The target was the nucleotidyltransferase substrate binding protein from Pseudomonadota, and the binder was a nanobody; each chain is numbered sequentially from its first residue.

Target sequence: MSELIISHLKKAILTLEEALNASLKKPEDKLYRDATIQRFEYTYELSCKMLRRYLSHFSDSPENIKVMTFPELIRAAWKQKLLKSSWNIWYSFRDARNKSNHAYEENLAKQVYVKIPKFLEEASYLYDQMEKKLQ

Starting nanobody sequence: EVQLVESGGGLVQAGGSLRLSCAASGSTSGSYYSRWYRQAPGKQRELVASIYNTGIAEYVDSVKGRFTISRDNAENTLYLQMNSLKPEDTAVYYCWDKRSALSKRDYWGQGTQVTVSS

Co-folded model of the target and the binder:
Amino acid sequence: MSELIISHLKKAILTLEEALNASLKKPEDKLYRDATIQRFEYTYELSCKMLRRYLSHFSDSPENIKVMTFPELIRAAWKQKLLKSSWNIWYSFRDARNKSNHAYEENLAKQVYVKIPKFLEEASYLYDQMEKKLQ
Amino acid sequence: EVQLVESGGGLVQAGGSLRLSCAASGSTSGSYYSRWYRQAPGKQRELVASIYNTGIAEYVDSVKGRFTISRDNAENTLYLQMNSLKPEDTAVYYCWDKRSALSKRDYWGQGTQVTVSS
């Protein structure tokens, strides 16, 4: 029986927050901002991965979870009360994740960066909900 | 241990202005997410405005355009500028603060009275 371990998501959230705090202390330093955006990318992908693994772990039909599209995944998470805000907020994070591929462009970097505090809040809630169930 | 202390409340005539302050002490870490709440007599405490450490702010509809939340991260102080005050803004105003996204601990101030006379 496979064990579900979500501690990597906790660590990713903590390191993203660390980068954001460092970036806020030096707002003109684009290297800190770029590092913060890179950690957002990783943490977002890990959030989606852990959510999918969480749902598969408790499902009678794990193969159905494996093939879920992003909308299906977020709707399933919402129905299980894993999401703090409306399901639409996670679409805004996906949009930010897609824009981060072009974060060398200043306006796109700023658009991604402003989403990171809200993402931290929502990813932390997701982690807390999964943690409670797994104890 | 973080302590939050509000100030700047008082009595003001309708149409007037007040600026509330909330100073945080007892911690070297900065804020992550801060809010102002208010509670009128006989009513439940309600959110007024919130701000992330990046400066991104949100407001409830009843105060949009009249209230401004801001934060001085260097002074560890949260502000609420209240303009065009109305009698229905009369309440005890509380600051609220969370230091980290994953923290289970949040902090409340003691509250400051705002009274808007007609």
């Amino acid at each position: 029986m496979s064990e579900l371990i979500i501690s990597h998501l906790k660590k990713a959230i903590l390191t993203l927050e660390e980068a954001l705090n460092a970036s806020l202390k030096k707002p003109e330093d684009k290297l800190y901002r770029d590092a913060t955006i890179q950690r957002f990318e990783y943490t977002y992908e890990l959030s989606c991965k852990m959510l999918r693994r969480y749902l598969s772990h408790f499902s009678d039909s794990p193969e159905n979870i494996k093939v879920m599209t992003f909308p299906e995944l977020i709707r399933a998470a919402w129905k299980q009360k894993l999401l703090k805000s409306s399901w639409n907020i996670w679409y805004s994070f996906r949009d930010a994740r897609n824009k981060s591929n072009h974060a060398y462009e200043e306006n796109l970097a700023k658009q991604v960066y402003v989403k990171i505090p809200k993402f931290l809040e929502e990813a932390s809630y997701l982690y807390d909900q999964m943690e409670k169930k797994l104890q | 241990e973080v302590q939050l202390v509000e100030s700047g409340g008082g009595l003001v005539q309708a149409g007037g202005s007040l600026r509330l302050s909330c100073a945080a002490s007892g911690s070297t870490s900065g804020s992550y997410y801060s809010r102002w709440y208010r509670q009128a007599p006989g009513k439940q405490r309600e959110l007024v405005a919130s701000i992330y450490n990046t400066g991104i702010a949100e407001y409830v509809d009843s105060v949009k355009g009249r209230f401004t939340i801001s934060r001085d991260n260097a002074e560890n102080t949260l502000y609420l500028q209240m303009n065009s005050l109305k009698p229905e803004d009369t309440a005890v105003y509380y600051c609220w603060d969370k230091r980290s996204a994953l923290s289970k601990r949040d902090y409340w101030g003691q509250g400051t009275q705002v009274t808007v006379s007609s």

The structures and the verdicts on binding below are all computed estimates of interface quality, and no experiment stands behind them.

### Step 1: Gly30Ile/Ile56Val/Ala101His

For the Gly30Ile/Ile56Val/Ala101His variant, the predicted binding affinity improved, and it became the parent sequence. Gly30, in CDR1, had made no steady contact; Ile30 packed on target Asn21, Leu24 and Lys25. In CDR3, His101 kept the backbone hydrogen bond to target Glu17 and added one from its side chain, though the backbone bond to Ser124 went. Val56, in CDR2, lost the packing on Val114 that Ile56 had made. The pose also shifted, and Tyr32 gave up its contacts with Pro117, Leu120 and Glu121. The gain probably reflects the new nonpolar and polar contacts together; the edits were not separated.

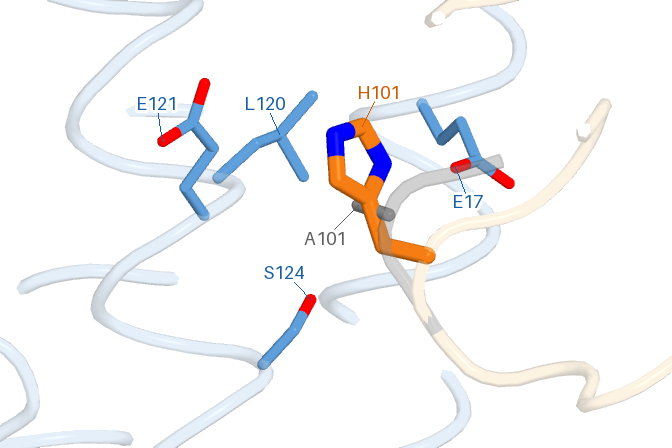
Ala101His, with the old side chain in gray, the new one in orange and target residues Glu17, Leu120, Glu121 and Ser124 in blue. Dashes in these pictures mark polar contacts in a single prediction; a bond that most other predictions lack is treated as absent in the text.

### Step 2: Thr28Asp/Thr54Val

The predicted affinity conferred by Thr28Asp/Thr54Val trailed that of the parent sequence by a wide margin, so neither edit was kept. The contacts do not explain this. Asp28, in CDR1, held the same backbone hydrogen bond to target Lys25 as Thr28, and Val54, in CDR2, packed on Pro117 as Thr54 had. Tyr52 even gained a hydrogen bond to Glu121, while Leu102 lost its packing on Tyr127.

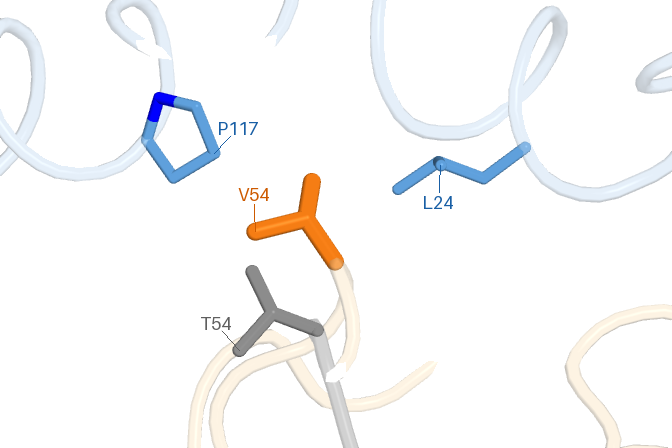
Thr54Val beside target residues Leu24 and Pro117.

### Step 3: Thr28Met/Ile30Ala/His101Tyr/Leu102Ile

Swapping in Thr28Met/Ile30Ala/His101Tyr/Leu102Ile was predicted to leave a far weaker binder of the target, and the parent sequence stood. In the parent, Ile30 packed on target Asn21, Leu24 and Lys25, His101 hydrogen-bonded to Glu17, and Leu102 packed on a patch including Ile13, Leu14 and Tyr127. The variant could not be placed with confidence, so its own contacts cannot be read. One likely factor is Ala30, whose small side chain offers much less nonpolar surface than isoleucine.

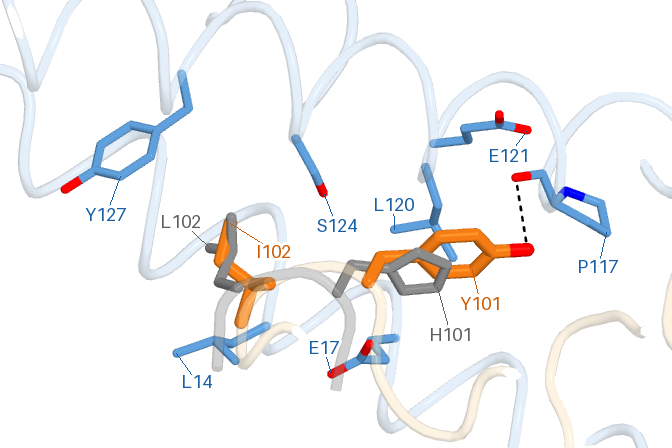
His101Tyr and Leu102Ile among target residues Leu14, Glu17, Leu120, Glu121, Ser124 and Tyr127.

### Step 4: Ser29Thr/Ile30Val/Ser100Glu

The Ser29Thr/Ile30Val/Ser100Glu variant's predicted affinity for the target decreased, and the edits were dropped. Residue 29 touched target Asn21 only lightly, before and after. Val30 still packed on Lys25 but no longer on Asn21 or Leu24, and Glu100, in CDR3, lost the hydrogen bond that Ser100 had made to Glu17. The shorter valine side chain may simply have covered less of the target, although the share of each edit is unknown.

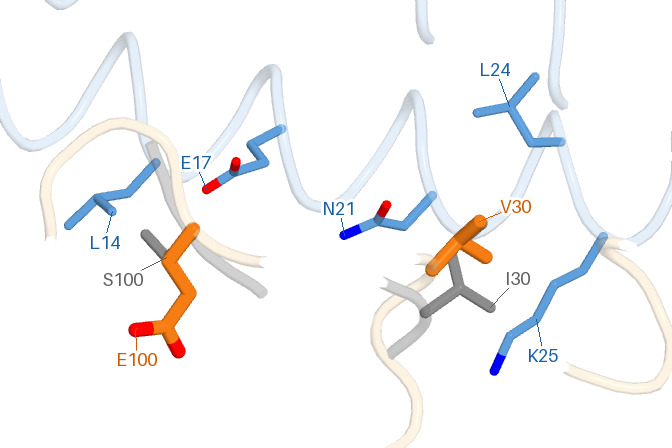
Ile30Val and Ser100Glu near target residues Glu17, Asn21, Leu24 and Lys25.

### Step 5: Ser29Leu/Ile30Arg/Tyr52Asn

The effect of Ser29Leu/Ile30Arg/Tyr52Asn on predicted binding, judged against the parent sequence, was a large reduction, and the parent was retained. Ile30 had been the main contact of the three, resting on Asn21, Leu24 and Lys25 of the target; Ser29 and Tyr52 made only light contact, with Asn21 and Glu121. No reliable placement emerged for the variant. Arginine at position 30 would exchange a nonpolar side chain for a positive one beside Lys25, a plausible source of trouble.

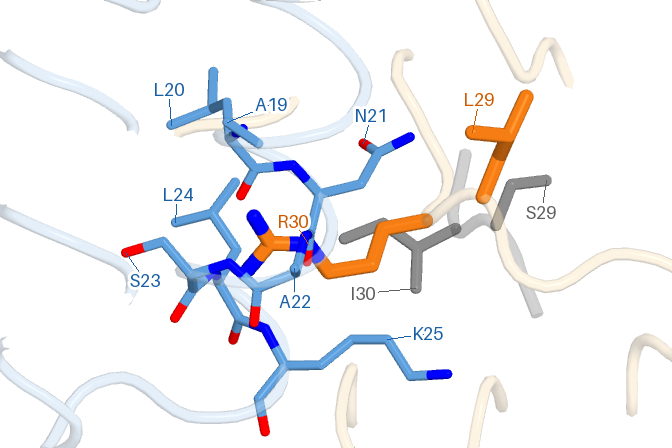
Ser29Leu and Ile30Arg, laid onto the earlier design's pose, near target residues Asn21, Leu24 and Lys25.

### Step 6: Ile30Leu/Asn53Gln/Thr54Phe

For the Ile30Leu/Asn53Gln/Thr54Phe variant, the predicted binding affinity declined sharply, and the parent sequence was unchanged. Ile30 and Asn53 both packed on target Leu24 in the parent, and Thr54 packed on Pro117. With the new residues the model settled on no dependable arrangement. Phenylalanine is much bulkier than threonine and may not have fitted at position 54, but leucine and glutamine changed at the same time.

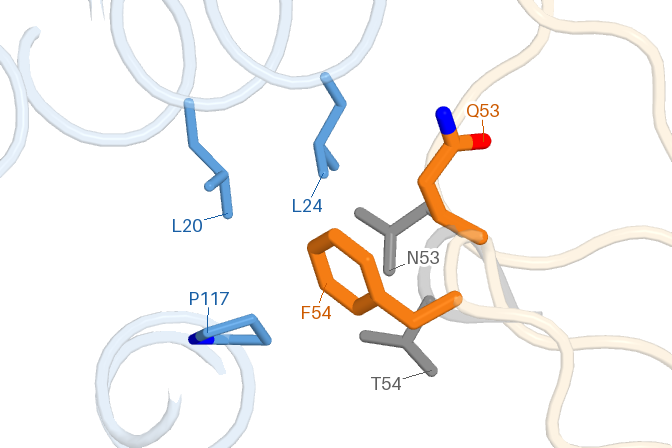
Asn53Gln and Thr54Phe, laid onto the earlier design's pose, near target residues Leu20, Leu24 and Pro117.

### Step 7: Ile30Trp/Asn53Ala/Arg99Asn/Leu102Gln

The predicted affinity conferred by Ile30Trp/Asn53Ala/Arg99Asn/Leu102Gln fell far short of the parent sequence's, and none of the edits was carried forward. The parent's Leu102 packed on target Lys10, Ile13, Leu14, Ser124 and Tyr127, Asn53 on Leu24, and Arg99 only grazed Glu17. The variant's pose was too uncertain to show what replaced these contacts. Polar glutamine suits a largely nonpolar patch less well than leucine, which may have contributed.

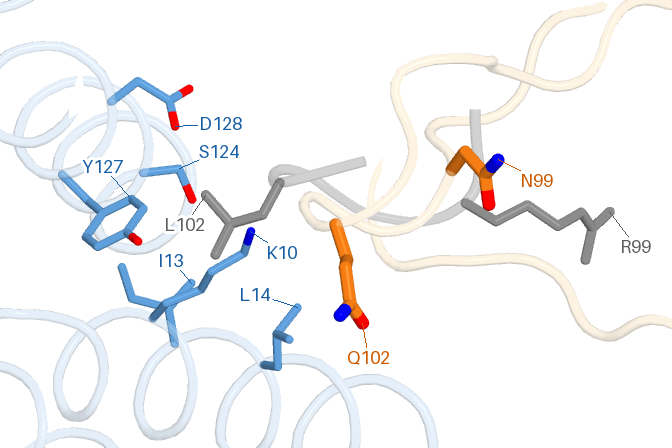
Arg99Asn and Leu102Gln near target residues Lys10, Ile13, Leu14, Ser124 and Tyr127.

### Step 8: Thr28Asp/Tyr32Phe/Thr54Val/Leu102Asp

Swapping in Thr28Asp/Tyr32Phe/Thr54Val/Leu102Asp was predicted to leave a stronger binder of the target, and this became the parent sequence. The pose shifted. Phe32, where Tyr32 had made no steady contact, packed on target Pro117 and Glu121, and Val54 spread over Tyr113, Val114 and Pro117. Tyr52 gained packing on Pro117 and a hydrogen bond to Glu121. Asp102 gave up all of leucine's packing and sat near Glu17, a like charge. Since Asp28 and Val54 had been predicted to do badly without the other two edits, the gain probably depended on Phe32, Asp102 or both.

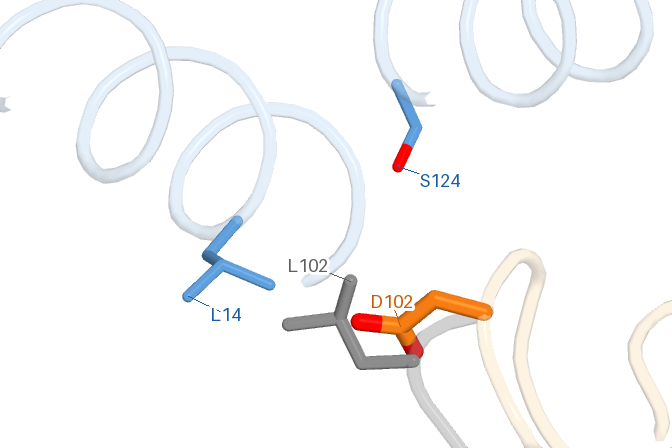
Leu102Asp, with the old binder laid onto the new pose, near target residues Leu14 and Ser124.

### Step 9: Ile30Glu/Lys98Asn

The Ile30Glu/Lys98Asn variant's predicted affinity for the target decreased greatly, and the parent sequence was kept. Ile30 now packed on target Leu24 and Lys25, while Lys98, in CDR3, lightly touched Glu121. No trustworthy pose was obtained for the variant. Glutamate could in principle pair with Lys25, so the loss of nonpolar packing on Leu24 is perhaps the likelier cost.

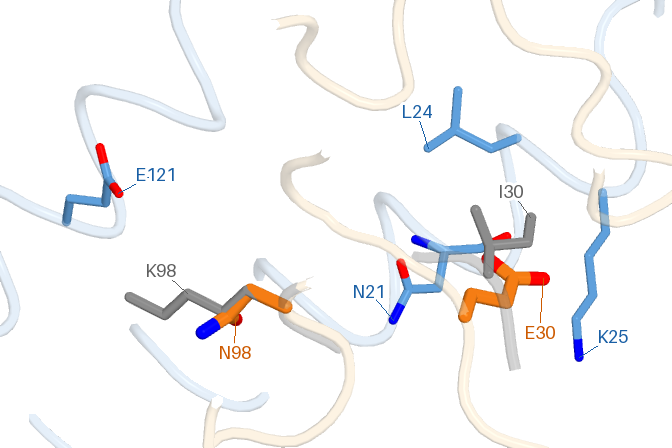
Ile30Glu and Lys98Asn, laid onto the earlier design's pose, near target residues Leu24, Lys25 and Glu121.

### Step 10: Phe32Trp/Lys98Arg

The effect of Phe32Trp/Lys98Arg on predicted binding, judged against the parent sequence, was a large reduction, so both edits were discarded. Trp32 actually reached more of the target than Phe32, packing on Leu20, Pro117 and Leu120 and hydrogen-bonding to Glu121. Meanwhile His101 lost its backbone hydrogen bond to Glu17 and its packing on Ile13, and Arg98 made no steady contact. The larger tryptophan may have gained its contacts at the expense of His101's.

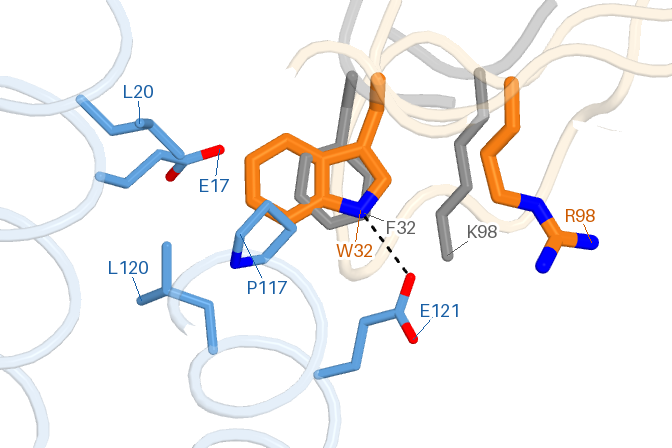
Phe32Trp and Lys98Arg near target residues Glu17, Leu20, Pro117, Leu120 and Glu121.

### Step 11: Ile30Arg/Phe32Ser/Ser100Thr/His101Tyr

For the Ile30Arg/Phe32Ser/Ser100Thr/His101Tyr variant, the predicted binding affinity dropped steeply, and the parent sequence remained in place. His101 had been the busiest of the four, with hydrogen bonds to target Glu17 and Ser124 and packing on Ile13 and Leu120; Phe32 covered Pro117 and Glu121. The variant's placement was not reliable. Small, polar serine cannot supply phenylalanine's nonpolar surface, one probable loss among several.

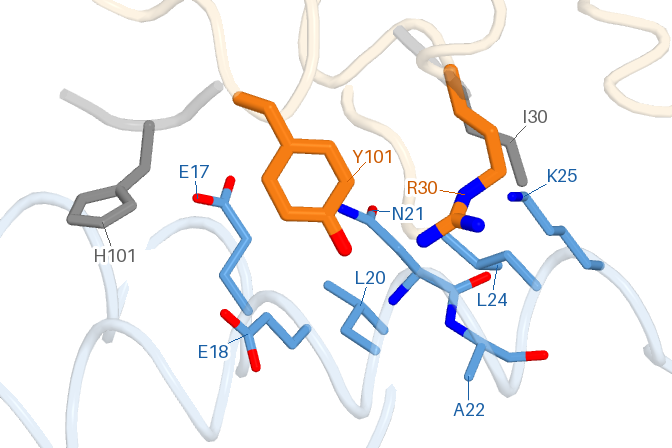
Ile30Arg and His101Tyr, laid onto the earlier design's pose, near target residues Glu17, Asn21, Leu24 and Lys25.

### Step 12: Phe32Gln/Val56Tyr

The predicted affinity conferred by Phe32Gln/Val56Tyr trailed that of the parent sequence by a large margin, and neither edit was adopted. Phe32 packed on target Pro117 and Glu121, and Val56 on Val114. What the new side chains did is unclear, because the pose was poorly determined. Glutamine is polar and lacks an aromatic ring, so it probably covers Pro117 less well.

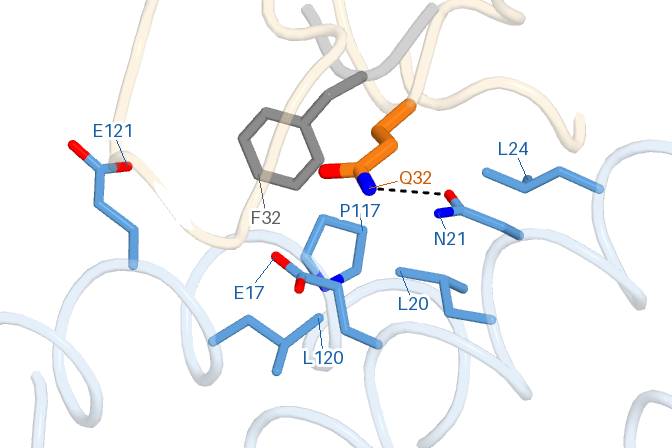
Phe32Gln near target residues Pro117, Leu120 and Glu121.

### Step 13: Ile30Gly/Val54Ile/His101Ala

Swapping in Ile30Gly/Val54Ile/His101Ala was predicted to leave a much weaker binder of the target, and the parent sequence carried on. Glycine and alanine were the starting design's residues at positions 30 and 101. Ile30 had packed on target Leu24 and Lys25, Val54 on Tyr113, Val114 and Pro117, and His101 had bonded to Glu17 and Ser124. The variant gave no firm pose, but alanine cannot form histidine's side-chain hydrogen bonds, which may account for part of the drop.

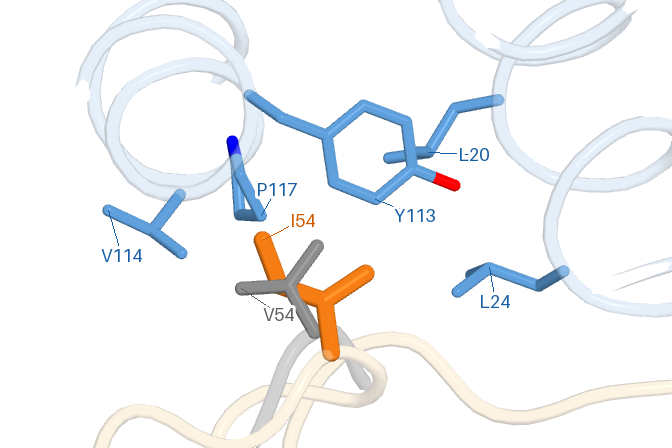
Val54Ile, laid onto the earlier design's pose, near target residues Tyr113, Val114 and Pro117.

### Step 14: Phe32Asn/Tyr52Lys/Val56Asp/Asp102Glu

The Phe32Asn/Tyr52Lys/Val56Asp/Asp102Glu variant's predicted affinity for the target decreased markedly, and the parent sequence was left as it was. Phe32 and Tyr52 both packed on target Pro117 and Glu121, Val56 packed on Val114, and Asp102 lay near Glu17. Contacts after the change could not be established. Two aromatic side chains were lost together, probably stripping cover from Pro117.

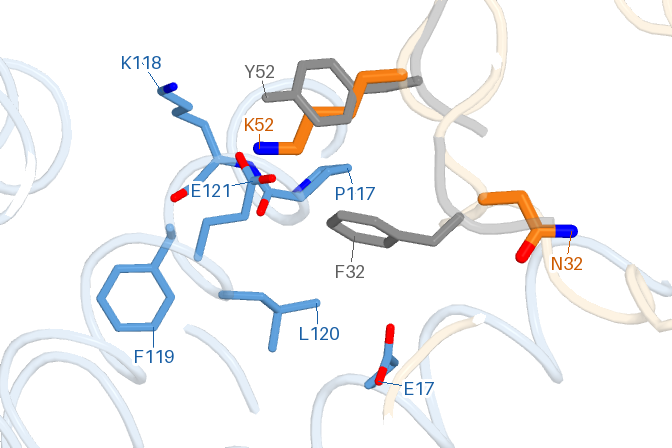
Phe32Asn and Tyr52Lys, laid onto the earlier design's pose, near target residues Pro117, Lys118 and Glu121.

### Step 15: Ser31Ala/Tyr33Gln

The effect of Ser31Ala/Tyr33Gln on predicted binding, judged against the parent sequence, was an improvement, and the variant became the new parent. Neither Ser31 nor Tyr33, both in CDR1, had made steady contact. Ala31 still made none, and Gln33 only brushed target Glu121. The clearer change was at unedited Lys98, which formed a salt bridge with Glu121. That pairing of opposite charges may underlie the gain, though how the edits brought it about is not evident.

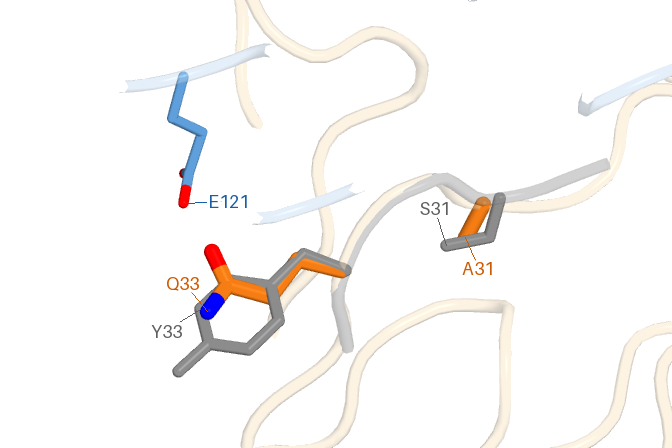
Ser31Ala and Tyr33Gln near target residue Glu121.

### Step 16: Asp28Glu/Phe32Pro/Tyr52Arg/Val54Ile

For the Asp28Glu/Phe32Pro/Tyr52Arg/Val54Ile variant, the predicted binding affinity fell heavily, and the edits went no further. Asp28 had only skimmed target Lys25. Tyr52 packed on Pro117, Lys118 and Glu121 and hydrogen-bonded to Glu121, while Phe32 and Val54 also covered Pro117. The model offered no secure pose for the variant. Arginine at position 52 would bring positive charge close to Lys118, a possible penalty.

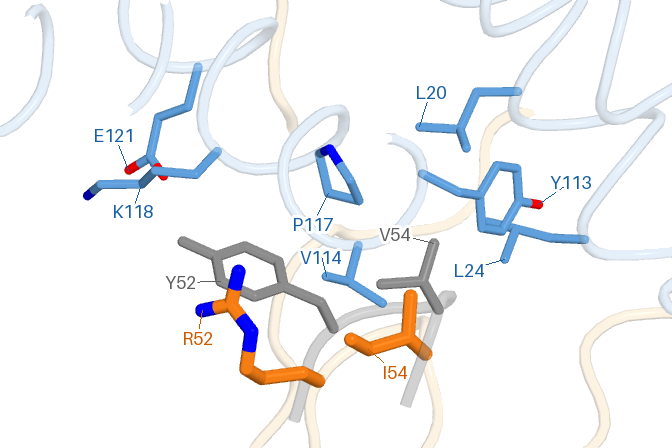
Tyr52Arg and Val54Ile near target residues Tyr113, Val114, Pro117, Lys118 and Glu121.

### Step 17: Phe32Ser/Lys98Glu

The predicted affinity conferred by Phe32Ser/Lys98Glu was far below that of the parent sequence, which was retained. Phe32 packed on target Pro117 and Glu121, and Lys98 held its salt bridge with Glu121. The variant's interface was not confidently resolved. Glutamate at position 98 would replace an attraction to Glu121 with repulsion, a likely contributor alongside the lost phenylalanine.

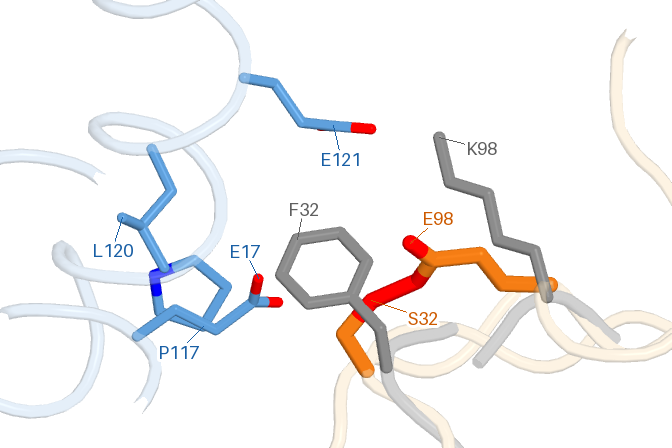
Phe32Ser and Lys98Glu, laid onto the earlier design's pose, near target residues Glu17, Pro117, Leu120 and Glu121.

### The best design and what the target favors

The best design overall was the step 15 variant, predicted to bind far better than the starting nanobody: EVQLVESGGGLVQAGGSLRLSCAASGSDSIAFQSRWYRQAPGKQRELVASIYNVGVAEYVDSVKGRFTISRDNAENTLYLQMNSLKPEDTAVYYCWDKRSHDSKRDYWGQGTQVTVSS

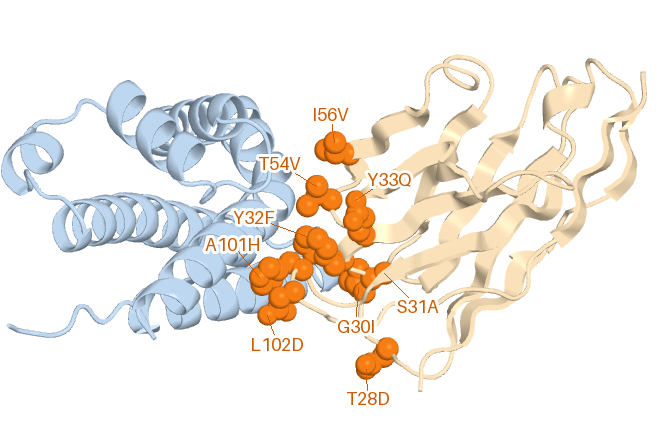
The whole final complex, with the target in pale blue, the binder in pale orange and the side chains that differ from the start as orange spheres.

The predictions favor a binder that lays nonpolar side chains over the target's helical surface and places a few polar groups at its acidic residues. Most edits were tested in groups, so these lessons are tentative.

Position 30 favors isoleucine, against target Leu24 and Lys25; smaller, larger and charged replacements all appeared in weaker variants. Position 32 favors phenylalanine over Pro117 and Glu121. Polar residues, proline and even the better-connected tryptophan fared worse there, always with other edits. Tyr52 suits the same area by combining packing with a hydrogen bond to Glu121, and its replacements by asparagine, lysine and arginine all came in losing sets.

Asn53 is best left alone on present evidence. Valine at positions 54 and 56 fits the Val114 region, though Val54 was predicted to help only in the company of other edits. Position 98 favors lysine, opposite Glu121; a negative charge there is best avoided. Position 101 favors histidine, which bonds to Glu17 and Ser124.

Position 102 is the least clear. Aspartate sits in the best design despite its like charge near Glu17, so its presence there is no proof that it helps.